# Recognising an acidic helix on archease

A small hydrophobic patch surrounded by charges poses a double problem: a binder must cover the nonpolar surface while finding partners for the polar groups it shields from water. Archease from Sulfolobales presents such a site, a helix on which valine and threonine lie among acidic side chains and an arginine.

Target sequence: MKFEFFDHTADIGVRAFGRTLEEAFENAALAVFEIMTDTSKIEPKREISIEVDGYDLENLLYRWIESLIVYYDTELLIFNQFKVKINGLHLTAKVYGEKFDESRHERRTVVKAMTYHEMSIKENSEVEITFVVDI

Starting 67-residue minibinder: PDFLNRLSPEDREEVLRKSRILRNRAKKLPENDPNMPLYKELIKKINIKYFETAEEFDEFFEWLFAQ

Computed backbone of the complex, before any changes:
């Protein structure tokens, strides 16, 4: 045998911005769903509450995004509005969207998992978040 | 677990499907990973309407991860 191929997970990097940490977390979430579908076609008619605690800010971001991916995996929920409040390392949010509908929503790429790869949170005059998701 | 026996066949199948997805994600974590509480809370939250007591959930959670 001269060679063989093996499965390899593709990755996508996100860079999200906000004037506040909350806004950057909201835009990071929006970017994740834009990978999977056209978020302009989502009707924000179902509300889900999310509450997570991180052990540092990077972990808070990880848990925030991972929770959203889990709602897609388990409920087929896709979101396009996010109202985030962060107090220290405690995050609460209301998120809005609907169940994925093959007749109305574009099926792009599935986001399989949040990762720590290339993760960075910079809080200067504005907030910049980078991270990588597995697809 | 006793609460699974209370559910309709359709609800039981759905609870197991969703919970196994989360269990499989959590099992990719190293032993004693500090992110395990995230997955326990998510399993509880997505199934909250089916549990009558906290003890019932704890029994289900232990059974699920022993599979």
């Amino acid at each position: 045998m001269k060679f063989e191929f093996f499965d390899h997970t593709a990755d996508i990097g996100v860079r999200a911005f906000g004037r506040t940490l909350e806004e950057a977390f909201e835009n990071a979430a929006l970017a994740v769903f834009e990978i999977m579908t056209d978020t302009s076609k989502i009707e924000p008619k179902r509300e889900i509450s999310i509450e997570v605690d991180g052990y540092d800010l990077e972990n808070l971001l990880y848990r925030w995004i991972e929770s959203l991916i889990v709602y897609y995996d388990t409920e087929l929920l896709i979101f396009n509005q996010f109202k985030v409040k962060i107090n220290g390392l405690h995050l609460t949010a209301k998120v809005y969207g609907e169940k994925f509908d093959e007749s109305r929503h574009e099926r792009r790429t599935v986001v399989k998992a949040m990762t720590y790869h290339e993760m960075s949170i910079k809080e200067n005059s504005e907030v910049e978040i980078t991270f990588v998701v597995d697809i | 677990p006793d609460f699974l026996n209370r559910l309709s066949p359709e609800d039981r199948e759905e609870v197991l499907r969703k919970s196994r997805i989360l269990r499989n994600r959590a099992k990719k974590l190293p032993e004693n990973d500090p992110n395990m509480p995230l997955y326990k809370e998510l399993i509880k939250k997505i199934n909250i309407k089916y549990f009558e007591t906290a003890e019932e959930f704890d029994e289900f959670f232990e059974w699920l991860f022993a599979q």

All structures here are models, and computation alone decides whether a substitution strengthens, weakens or maintains binding. Substitutions are always in the binder. Each mutant is compared with the reference, the best design so far, initially the starting minibinder.

## Leucine 38 to alanine

Leu38, in the binder's third helix, rests against the target's Arg63 and Glu66. With alanine there, the mutant scores far below the reference, and no reliable binding mode emerges. A methyl group probably cannot cover the nonpolar stems of those long side chains.

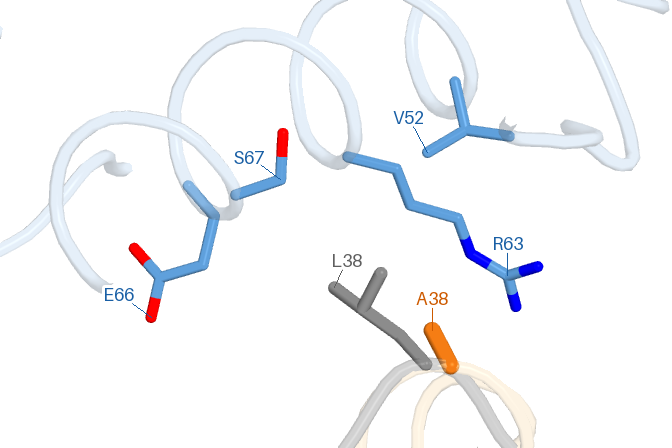
Leucine 38 to alanine near the target's Val52, Arg63, Glu66 and Ser67, with the old side chain gray, the new one orange and target residues blue. Here and below, any dashes link polar atoms that lie close in one sampled model; the text counts only contacts that most of the models share.

## Lysine 18 to glutamine, arginine 25 to methionine

Both positions lie in the binder's second helix. Lys18 touches the target's Thr74 and pairs with Glu75. Arg25 forms salt bridges to the target's Glu66 and Asp73, contacts Val70 and hydrogen-bonds to the Lys112 backbone. This mutant scores far below the reference, with its placement uncertain. Removing two positive charges opposite carboxylates is a plausible cause, though their shares cannot be separated.

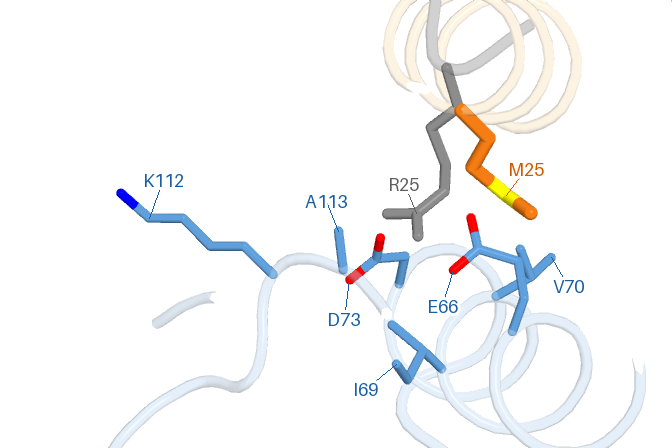
Arginine 25 to methionine, overlaid on the reference pose near the target's Glu66, Val70 and Asp73.

## Arginine 17 to glutamine, arginine 25 to aspartate

Arg17 donates a hydrogen bond to the backbone of the target's Thr74, while Arg25 bridges Glu66 and Asp73. The pair of substitutions scores far below the reference. No dependable complex is modelled; aspartate would face two like charges, and glutamine may be too short to reach the backbone.

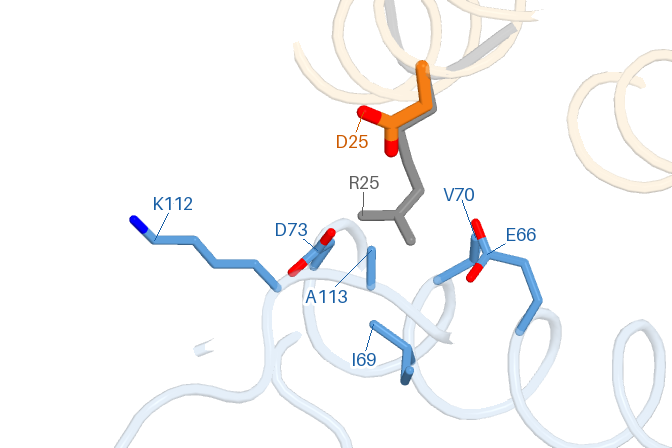
Arginine 25 to aspartate, superimposed on the reference pose beside the target's Glu66 and Asp73.

## Arginine 17 to isoleucine

Here only the arginine bonded to the target's Thr74 backbone changes. The mutant scores far below the reference and finds no convincing pose. Isoleucine's side chain has neither charge nor a hydrogen-bond donor, which suggests that this polar contact matters.

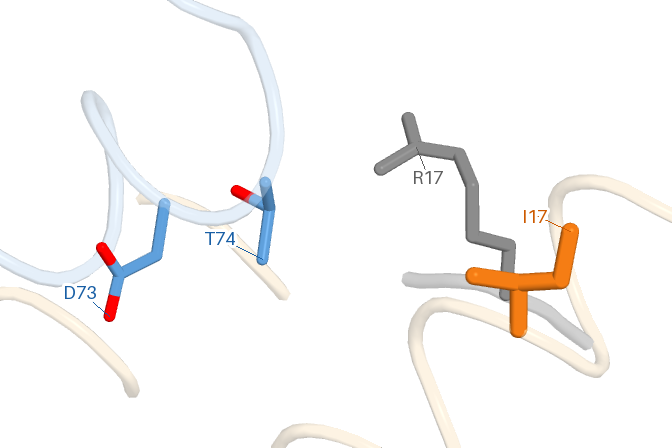
Arginine 17 to isoleucine, overlaid on the reference pose by the target's Asp73 and Thr74.

## Lysine 18 to tyrosine, leucine 42 to isoleucine

Lys18 pairs with the target's Glu75, and Leu42, in the third helix, covers Ser67 and Val70. Far below the reference is where this mutant scores, and its docking is unresolved. Tyrosine cannot form the salt bridge, and isoleucine's earlier branching may disturb packing; either could be responsible.

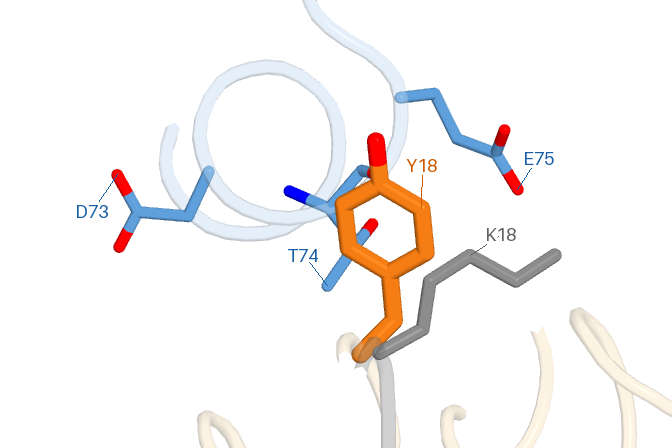
Lysine 18 to tyrosine, placed on the reference pose near the target's Thr74 and Glu75.

## Glutamate 14 to isoleucine, asparagine 35 to aspartate

Glu14, in the second helix, lies near the like-charged Glu75 of the target. Asn35, in the third, hydrogen-bonds to the target's Asn59 and Arg63. The mutant scores below the reference. Ile14 makes no lasting contact, whereas Asp35 forms a salt bridge with Arg63, bonds to Asn59 and Tyr116, and touches Tyr62. These apparently favorable contacts do not explain the decline.

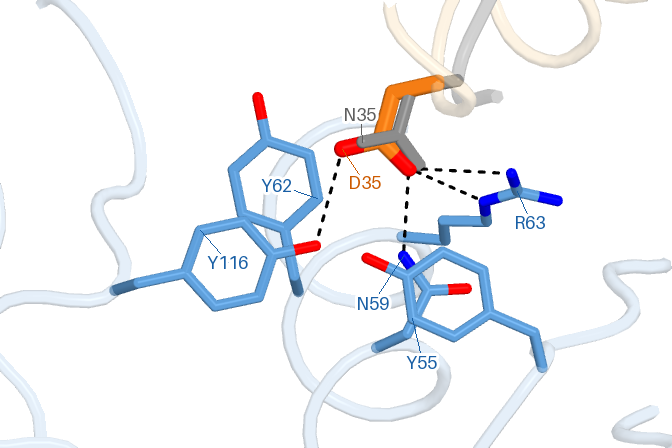
Asparagine 35 to aspartate among the target's Asn59, Tyr62, Arg63 and Tyr116.

## Lysine 18 to histidine

Lys18 lies across the target's Thr74 to meet Glu75. Histidine scores far below the reference, leaving the binder without a credible position. Shorter and mostly uncharged at neutral pH, it probably cannot sustain the ion pair, a shortcoming shared by glutamine and tyrosine.

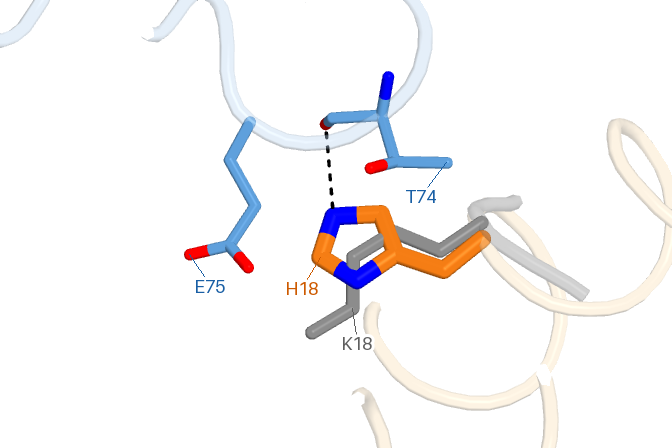
Lysine 18 to histidine beside the target's Thr74 and Glu75.

## Glutamate 14 to arginine

This substitution reverses the charge that sits close to the target's Glu75. The mutant scores far below the reference, and no trustworthy pose results. Interface charges alone would suggest the opposite. Glu14 may instead stabilise its own helix by pairing with the binder's Arg17 or Lys18, but this is conjecture.

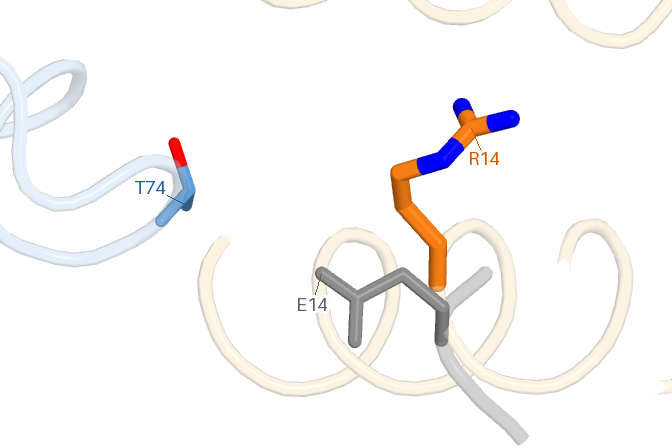
Glutamate 14 to arginine, overlaid on the reference pose near the target's Thr74.

## Arginine 25 to lysine

Arg25 engages the target's Glu66, Asp73, Val70 and Lys112 backbone. The lysine mutant scores above the reference and takes its place. Lys25 keeps every one of those interactions, so the contacts leave the gain unexplained. Its compact ammonium group may simply fit better between the carboxylates.

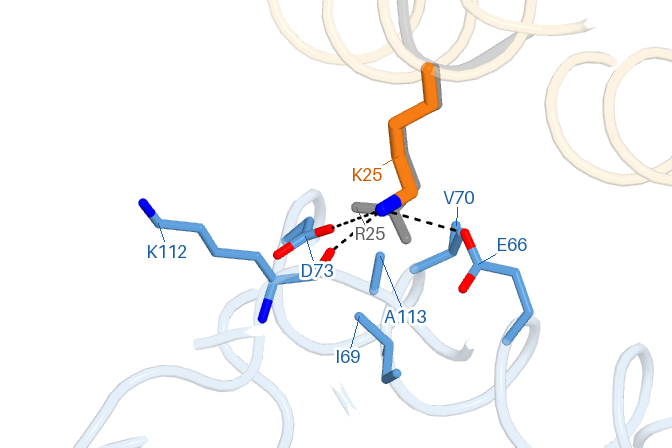
Arginine 25 to lysine among the target's Glu66, Val70, Asp73 and Lys112.

## Glutamate 14 to threonine, arginine 17 to lysine

Glu14 neighbors the target's Glu75, and Arg17 bonds to the Thr74 backbone. Replacing both gives a mutant that scores below the reference. Neither new residue holds a target contact. The binder's Lys18 now leans on Glu75, but Ile21 leaves Thr74 and Lys25 leaves Val70. Position 17 may need arginine's reach as well as its charge, although Thr14 could also contribute.

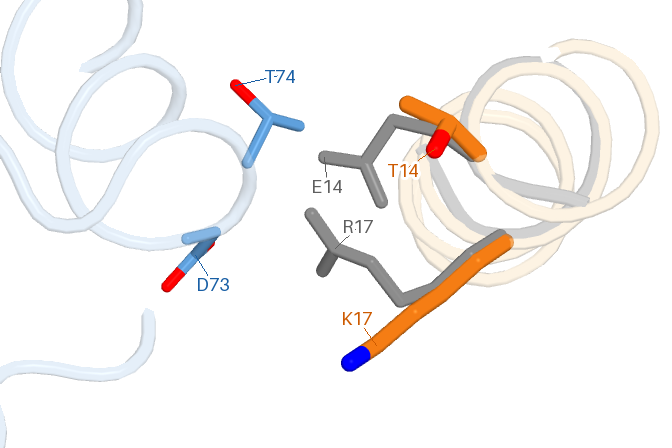
Arginine 17 to lysine and glutamate 14 to threonine, near the target's Asp73 and Thr74.

## Isoleucine 21 to arginine, lysine 25 to glutamate

Ile21, in the second helix, lies against the target's Asp73 and Thr74, while Lys25 pairs with Glu66 and Asp73. This combination scores far below the reference and has no well-defined pose. Glutamate likely repels both carboxylates, and the loss of isoleucine's packing may add to the cost.

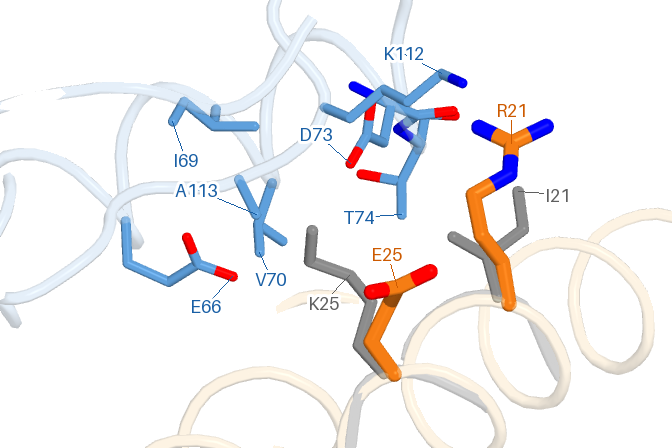
Isoleucine 21 to arginine and lysine 25 to glutamate, superimposed on the reference pose by the target's Glu66, Asp73 and Thr74.

## Asparagine 35 to aspartate, leucine 38 to phenylalanine

In the reference, Asn35 bonds to the target's Asn59 and Arg63 and touches Tyr62; Leu38 meets Arg63 and Glu66. Scoring above the reference, this mutant succeeds it. Asp35 keeps the Asn59 bond and forms a salt bridge with Arg63, while Phe38 retains leucine's partners and reaches Val52. The binder's Tyr39 gains a hydrogen bond to Tyr62, though Ile21 and Leu22 lose Thr74, and Leu42 loses Ser67. Charge pairing and broader packing could both help; neither is tested alone.

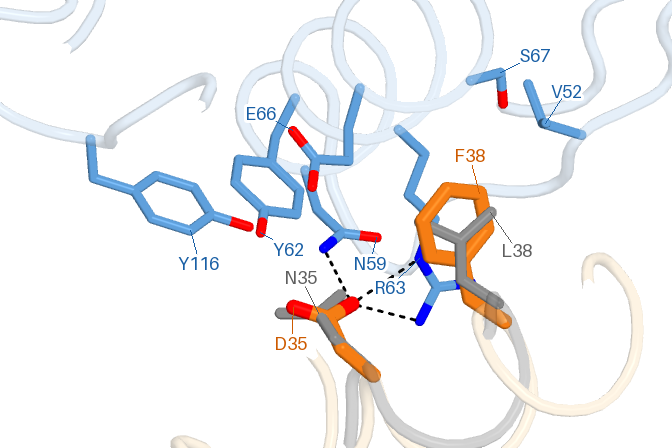
Asparagine 35 to aspartate and leucine 38 to phenylalanine, with the target's Val52, Asn59, Arg63 and Glu66.

## Leucine 22 to valine, lysine 49 to glutamate

Leu22, in the second helix, contacts the target's Val70. Lys49, in the third, has no persistent target partner. The mutant scores far below the reference, with no secure placement. Valine offers less surface and glutamate adds negative charge to a binder facing an acidic site, but the pairing obscures which matters.

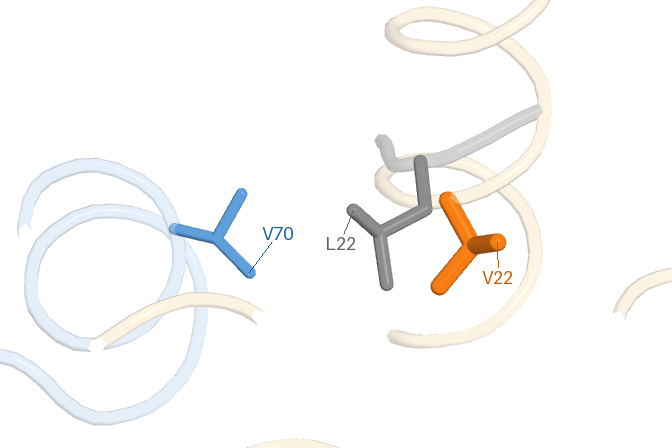
Leucine 22 to valine, overlaid on the reference pose next to the target's Val70.

## Valine 15 to phenylalanine

Val15, in the second helix, makes no steady contact with the target. Phenylalanine scores below the reference. It too stays clear, while the binder's Ile46 shifts from the target's Thr74 to Tyr71. The larger ring may act indirectly, by altering how the binder's helices pack.

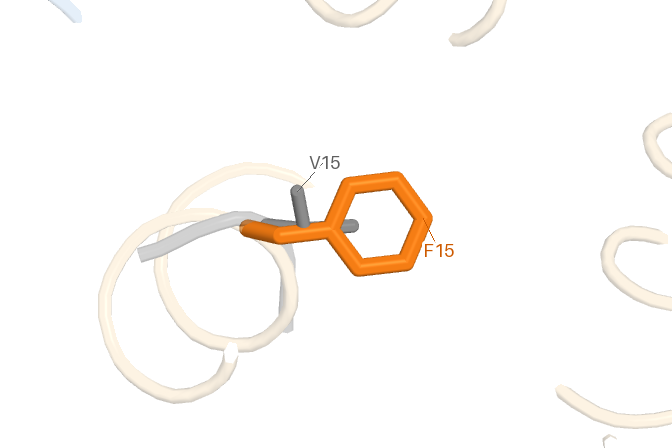
Valine 15 to phenylalanine, with no target residue near enough to draw.

## Phenylalanine 38 to tryptophan, tyrosine 39 to phenylalanine

Phe38 covers the target's Val52, Arg63 and Glu66. Tyr39 hydrogen-bonds to the target's Tyr62 and Glu66, and also packs against the latter. Together the substitutions score far below the reference. The binder shifts: neither new ring engages the target, Arg17 loses its backbone bond, and Leu22 and Lys25 leave Val70. Tryptophan may be too bulky, or the missing hydroxyl may release an anchor.

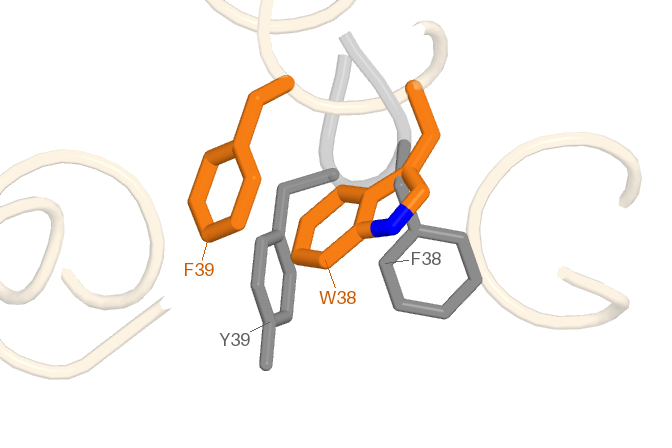
Phenylalanine 38 to tryptophan and tyrosine 39 to phenylalanine, with the reference binder overlaid on the new pose and no target residue in range.

## Proline 1 to methionine, leucine 22 to valine

Pro1, at the binder's amino terminus, has no regular target contact; Leu22 rests on the target's Val70. The mutant scores above the reference, and both substitutions are kept. Met1 makes no lasting contact and Val22 only grazes Val70 and Thr74, but the binder's Ile21 regains Thr74 and Leu42 regains Ser67. The smaller residue may let its neighbors settle closer, although a methionine effect cannot be excluded. Valine's tolerance here points to Glu49 as the likelier liability in the earlier pairing.

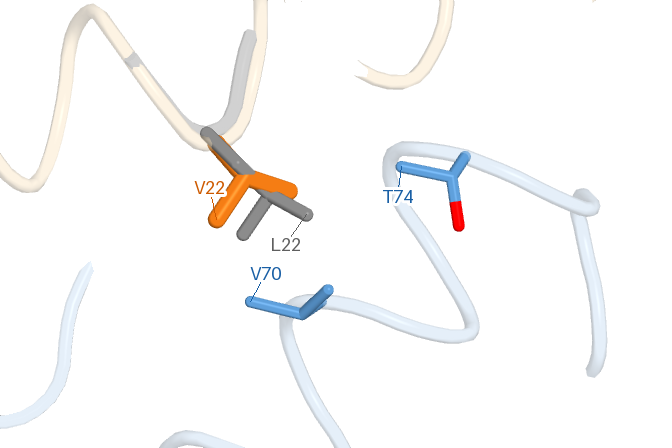
Leucine 22 to valine beside the target's Val70 and Thr74.

## The resulting design

This last mutant is the best overall. Carrying Met1, Val22, Lys25, Asp35 and Phe38, it scores far above the starting minibinder, with a confidently predicted interface.

Final sequence: MDFLNRLSPEDREEVLRKSRIVRNKAKKLPENDPDMPFYKELIKKINIKYFETAEEFDEFFEWLFAQ

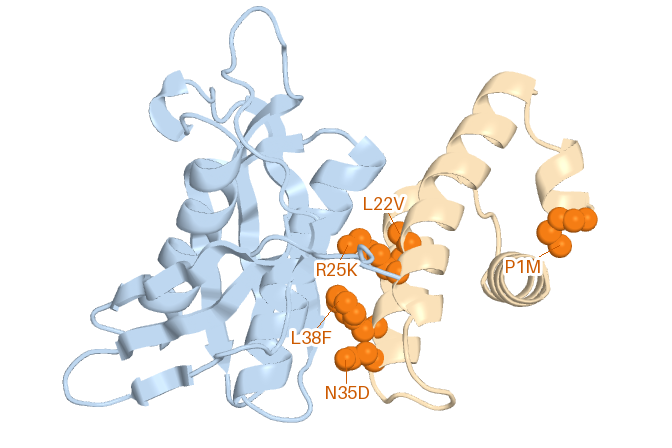
The final complex, with the target pale blue, the binder pale orange and side chains that differ from the start as orange spheres.

## What the target asks of a binder

The predictions favor long, positive side chains along the binder's second helix: Arg17 for the target's Thr74 backbone, Lys18 for Glu75, and lysine ahead of arginine at position 25, between Glu66 and Asp73. Where the target's Arg63 reverses the polarity, the preferred design combines Asp35 with Phe38, whose ring extends to Val52. The binder's Tyr39 supplies hydrogen bonds to Tyr62 and Glu66, while aliphatic Ile21, Leu42 and Ile46 cover the patch around the target's Val70 and Thr74.

The models disfavor neutral residues at binder positions 17 and 18, alanine at 38, and the tryptophan 38 and phenylalanine 39 combination. Every mutant lacking a positive charge at 25 scores far below its reference, though each carries another substitution. Even residues with no evident favorable contact deserve caution: the predictions favor keeping Glu14, Val15 and probably Lys49.